The target is a HIT domain-containing protein from Halobacteria.

Target sequence: MTCPFCAIADGDAPGVVLHERPESLVVAPRAPETPGHVLLVTRDHYGSLFDVPEEVLSDVTHHARDVSHRLQTAGYDGVNLLHASGEAAQQSVPHFHIHLVPRRDDDSYDLWPAANQWEGTSQHGVYDELRAILGDER

Starting minibinder: GYVVYADIEVEKKDFELLKKMKNYLNPGGDGPSKGMEAEFDEEKATLEIEAVFEDEEDLDMFLRFLEFYIKELKEEADKAEVEVEVEEQ

The structures and binding outcomes described here all come from computation, not from experiment.

What does K20→V/Y24→E/Y69→L do to the starting binder, the first parent? All three helical residues touch target M1. Binder Y24 also covers target T2, C3, P4 and V93, while Y69 meets P4 and hydrogen-bonds to the T2 backbone.

Result: Predicted affinity decreases sharply, and no reliable binding pose emerges. Losing two aromatic rings may leave the target's N-terminus unsupported, though the changes cannot be judged separately.

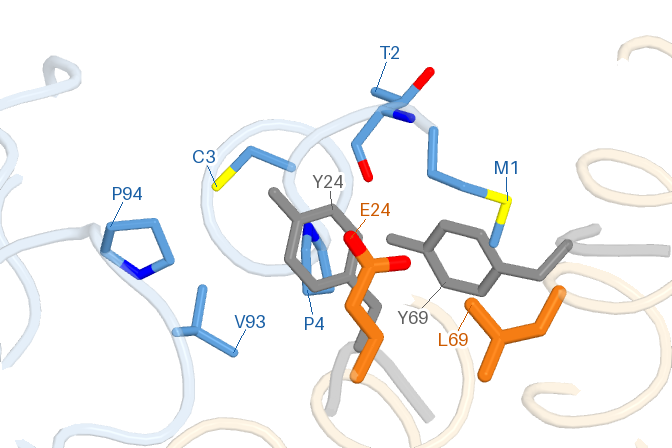
Binder Y24→E/Y69→L near target M1, P4 and V93, with old side chains gray, new ones orange and target residues blue. Only one of the repeated predictions is pictured each time, with dashes for its possible hydrogen bonds; the text follows the consensus of the predictions, so the two can differ.

How does F65→Y/F68→W/E76→R fare in the second helix? Binder F65 lies against target P4, I8, A13, P14 and R30, F68 against T2, A7 and D12, and E76 hydrogen-bonds to the M1 backbone.

Result: The modelled interface deteriorates. Binder Y65 keeps only target R30, W68 shifts onto P4, A7, A13 and P14, and R76 loses the hydrogen bond. The larger rings may fit poorly together, despite new bonds from the binder's loop.

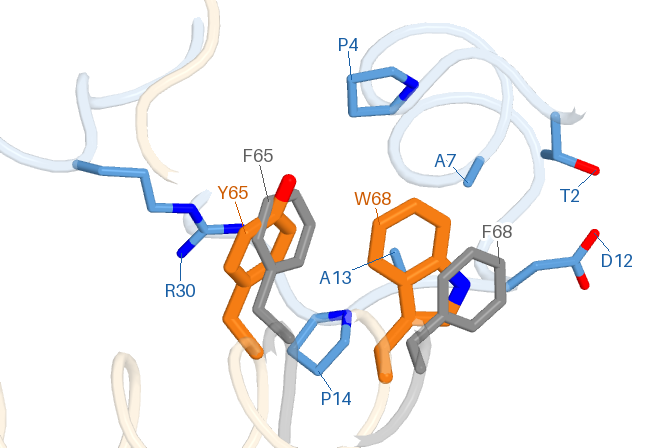
Binder F65→Y/F68→W with target P4, A7, P14 and R30.

What about L17→E, where the binder's first helix only grazes target M1?

Result: Predicted affinity is essentially unchanged, so the parent stays. Binder E17 packs against target M1 and hydrogen-bonds to its backbone, but binder E76 loses its packing there, perhaps offsetting the gain.

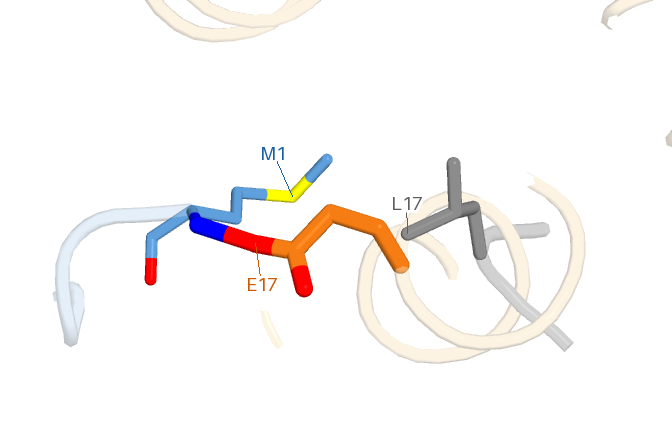
Binder L17→E beside target M1.

Does S33→L matter, at a binder loop position that brushes target A31 and E33?

Result: The modelled interface is about as good as before, and the change is dropped. The leucine reaches target E33 and H99, while the binder's second helix gives up contacts with P14 and A7, possibly an even trade.

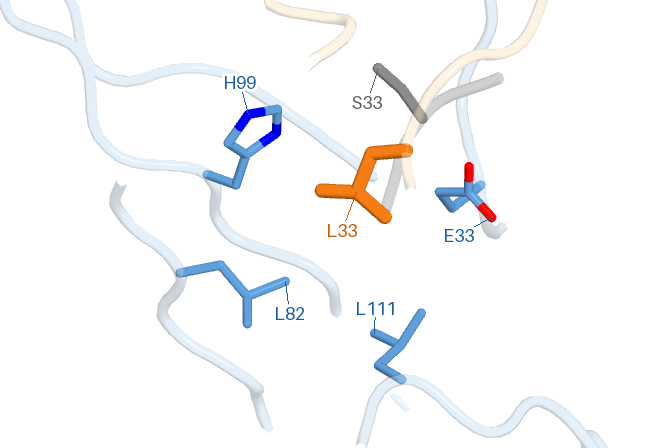
Binder S33→L near target E33 and H99, with the old binder overlaid on the new pose.

What follows from Y24→L/L25→W/D30→E? Binder Y24 covers the target's N-terminus and L25 skims target R30. In the binder's loop, D30 hydrogen-bonds to target H97, H99 and the S92 backbone.

Result: The candidate is computed to be strongly unfavorable and has no dependable pose. Glutamate may be too long for that polar site, but either helix change could also be responsible.

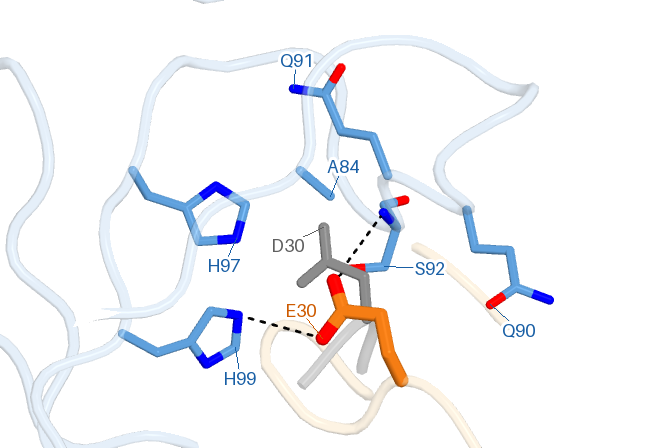
Binder D30→E among target S92, H97 and H99.

How does P27→I/F65→M/F68→Y compare? Binder P27 rests on target P4 and F5, F65 spans the patch around I8 and P14, and F68 meets T2, A7 and D12.

Result: Predicted affinity increases, making this the new parent. Binder I27 adds packing on target P29 and a backbone hydrogen bond with R30, which binder N26 and G35 now also engage. Binder M65 covers target I8, A13 and P14, and Y68 covers A7, D12 and A13. Replacing proline frees a backbone NH and may let the loop settle, although the credit belongs to the set.

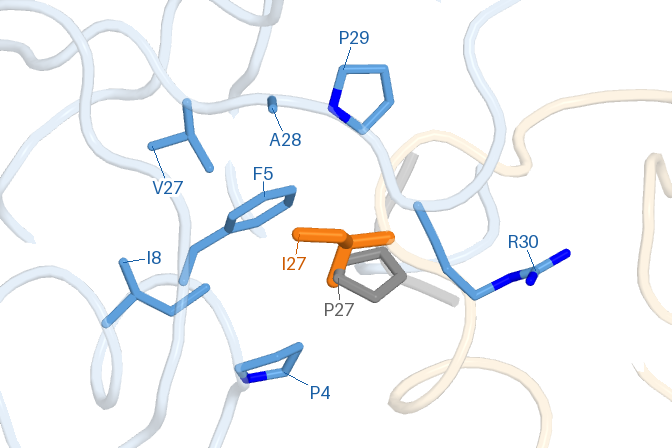
Binder P27→I with target P4, F5, P29 and R30.

What happens with M21→Y, where the binder's first helix packs against target M1?

Result: The modelled interface deteriorates greatly. The tyrosine still touches target M1, so contacts offer no explanation; a bulky ring may disturb the binder's own packing.

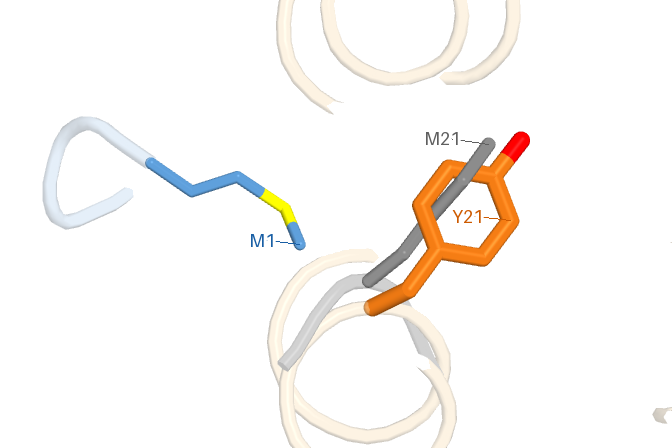
Binder M21→Y beside target M1.

And L25→E by itself, given that this binder leucine hardly reaches target R30?

Result: Predicted affinity falls steeply, leaving no trustworthy pose. The leucine may support the binder's own hydrophobic core, where a charge would be costly.

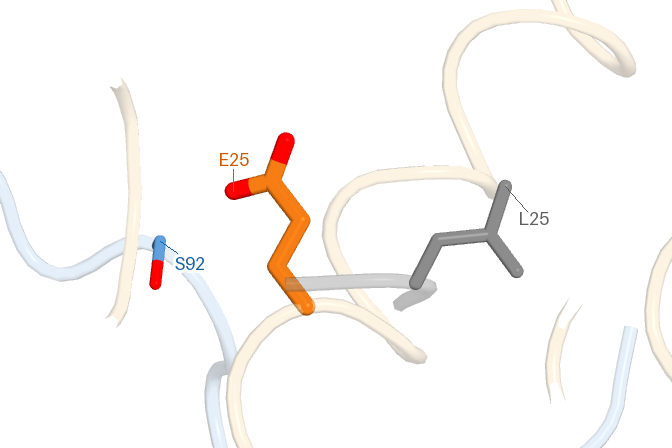
Binder L25→E near target S92, with the variant overlaid on the earlier pose.

What comes of K20→I/M21→L/F40→L? Binder K20 and M21 both contact target M1, whereas F40, on a strand, has no lasting contact with the target.

Result: This combination is computed to be unfavorable. Both helix positions still meet target M1, but binder N23 loses its bond to S92, and N26 and I27 lose packing on R30 and P29. The loop may have shifted, though which change would cause that is unclear.

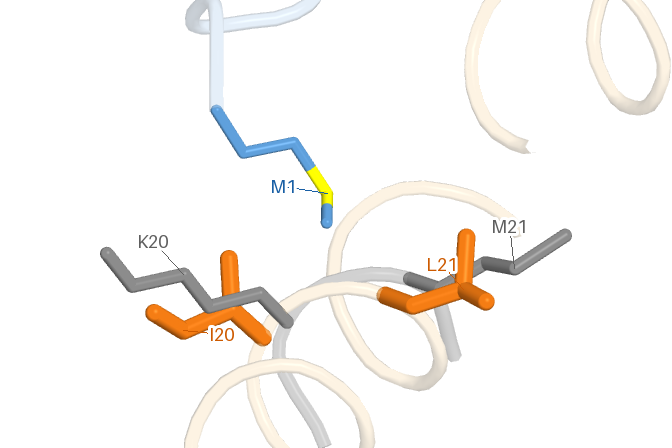
Binder K20→I/M21→L around target M1.

What is the effect of Y24→T alone, where the binder's ring lies across target M1, T2, C3 and P4?

Result: There is a large decrease in predicted affinity. Threonine retains only target M1 and P4, and binder N26 stops packing against R30. The ring's breadth probably matters, consistent with the earlier candidates carrying glutamate or leucine here.

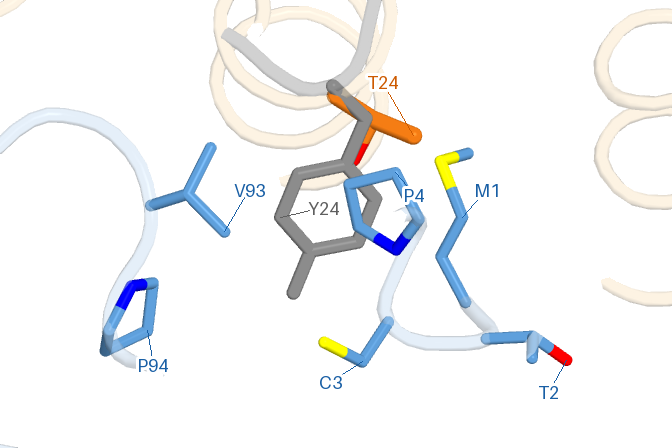
Binder Y24→T against target M1, T2, C3 and P4.

Where does K20→L/L25→Q/E72→L lead? Binder K20 touches target M1, L25 lies at the edge of R30, and E72 hydrogen-bonds to both the backbone and side chain of T2.

Result: The modelled interface deteriorates severely, with no credible pose. Leucine cannot make the bonds of binder E72, and L25 again turns polar; either could account for the loss.

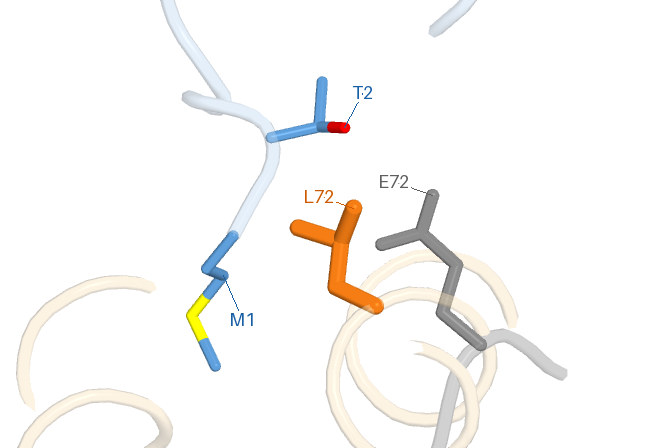
Binder E72→L near target M1 and T2.

How about D30→E/K34→E/E72→F? Binder D30 bonds to target S92, H97 and H99, K34 forms a salt bridge with E33 and a backbone bond to R30, and E72 holds T2.

Result: These changes are computed to be highly unfavorable, and the pose becomes uncertain. Three polar attachments are altered at once, and binder E34 would probably repel target E33.

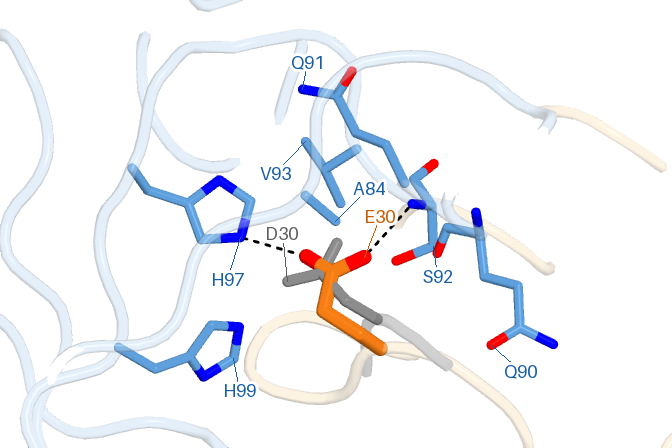
Binder D30→E with target S92, H97 and H99.

What does N26→V do, where the binder's loop packs against and hydrogen-bonds to target R30?

Result: Predicted affinity decreases markedly. Valine only brushes target R30 and S92, and binder I27 loses P29. A new backbone bond from binder L25 to target R30 apparently cannot replace the asparagine's polar grip.

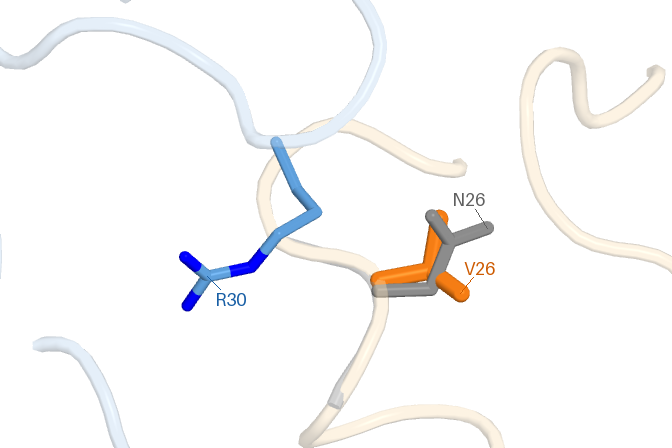
Binder N26→V next to target R30.

How does M61→L fare, where the binder's second helix meets target P14 and G15?

Result: The modelled interface improves, and the candidate becomes the parent. Leucine touches only target P14, so added contact is not the reason. A compact, less flexible side chain may simply sit better against the proline.

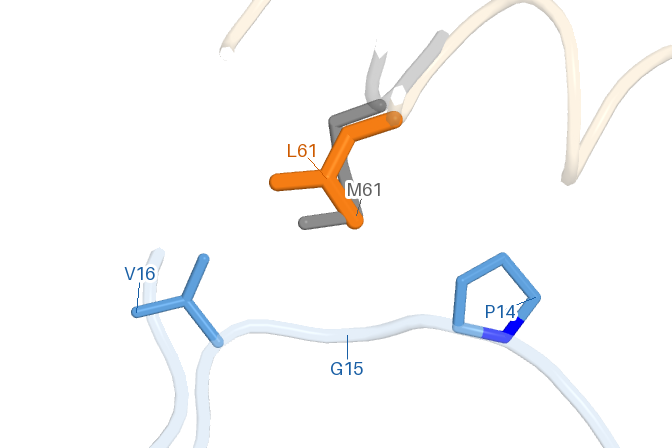
Binder M61→L with target P14, G15 and V16.

What about M21→L/P32→G/E48→K? Binder M21 contacts target M1, P32 in the loop grazes Q90, and E48 on a strand makes no consistent contact.

Result: The set is computed to be favorable and is carried forward. Binder L21 keeps target M1, neither G32 nor K48 steadily touches the target, and the backbone of binder K34 bonds to R30. Glycine may relax the loop, but no change is isolated, and M21→L also appeared in an unfavorable set.

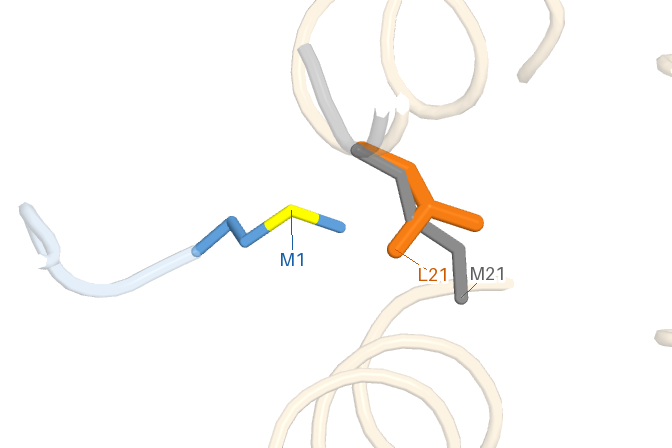
Binder M21→L beside target M1.

What happens with L25→Q/I27→F/D30→Q? Binder L25 skims target R30, I27 packs against P4, F5 and P29 and bonds to the R30 backbone, and D30 holds S92, H97 and H99.

Result: Predicted affinity drops drastically, and no convincing pose remains. The parent stays. A polar residue at binder position 25, crowding at 27 and a longer, neutral side chain at 30 are all plausible causes.

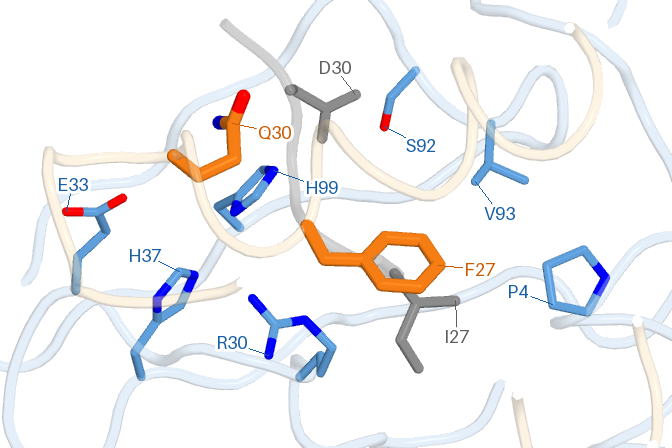
Binder I27→F/D30→Q near target P4, R30, S92 and H99, with the variant overlaid on the earlier pose.

The best design carries M21→L/P27→I/P32→G/E48→K/M61→L/F65→M/F68→Y. Its interface is confidently modelled, and its predicted affinity is far above that of the start.

Final sequence: GYVVYADIEVEKKDFELLKKLKNYLNIGGDGGSKGMEAEFDEEKATLKIEAVFEDEEDLDLFLRMLEYYIKELKEEADKAEVEVEVEEQ

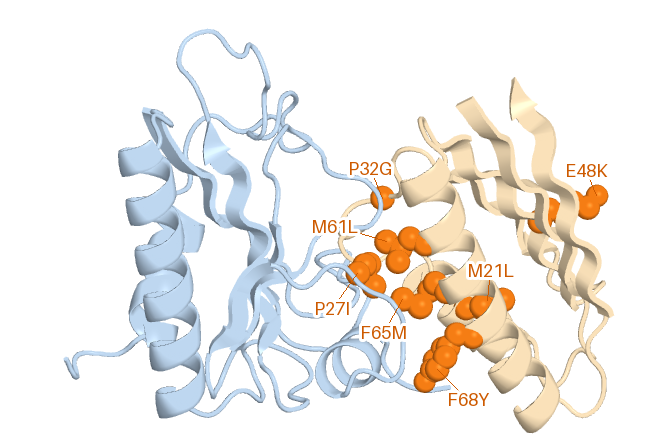
The final complex, with the target pale blue, the binder pale orange and side chains that differ from the start as orange spheres.

What does this target want from a binder? Around its N-terminus, the predictions favor a broad aromatic at binder position 24 and an aliphatic residue at 21. The best design also keeps binder Y69, E72 and E76, which hydrogen-bond to target T2 and M1. Against target P14 the predictions prefer leucine at binder position 61, while M65 and Y68, favored together with I27, cover the neighboring patch of target A7, I8 and A13.

In the binder's loop, the predictions favor N26 bonding to target R30 and I27 packing against P4, F5 and P29. They also support keeping the short, acidic binder D30 at target S92, H97 and H99, although it is only ever replaced alongside other changes.

The modelled outcomes argue against shrinking binder Y24, putting tyrosine at 21 or valine at 26, and replacing L25, which seems important despite scarcely meeting the target. Extra contacts from binder positions 17 and 33 bring no predicted gain.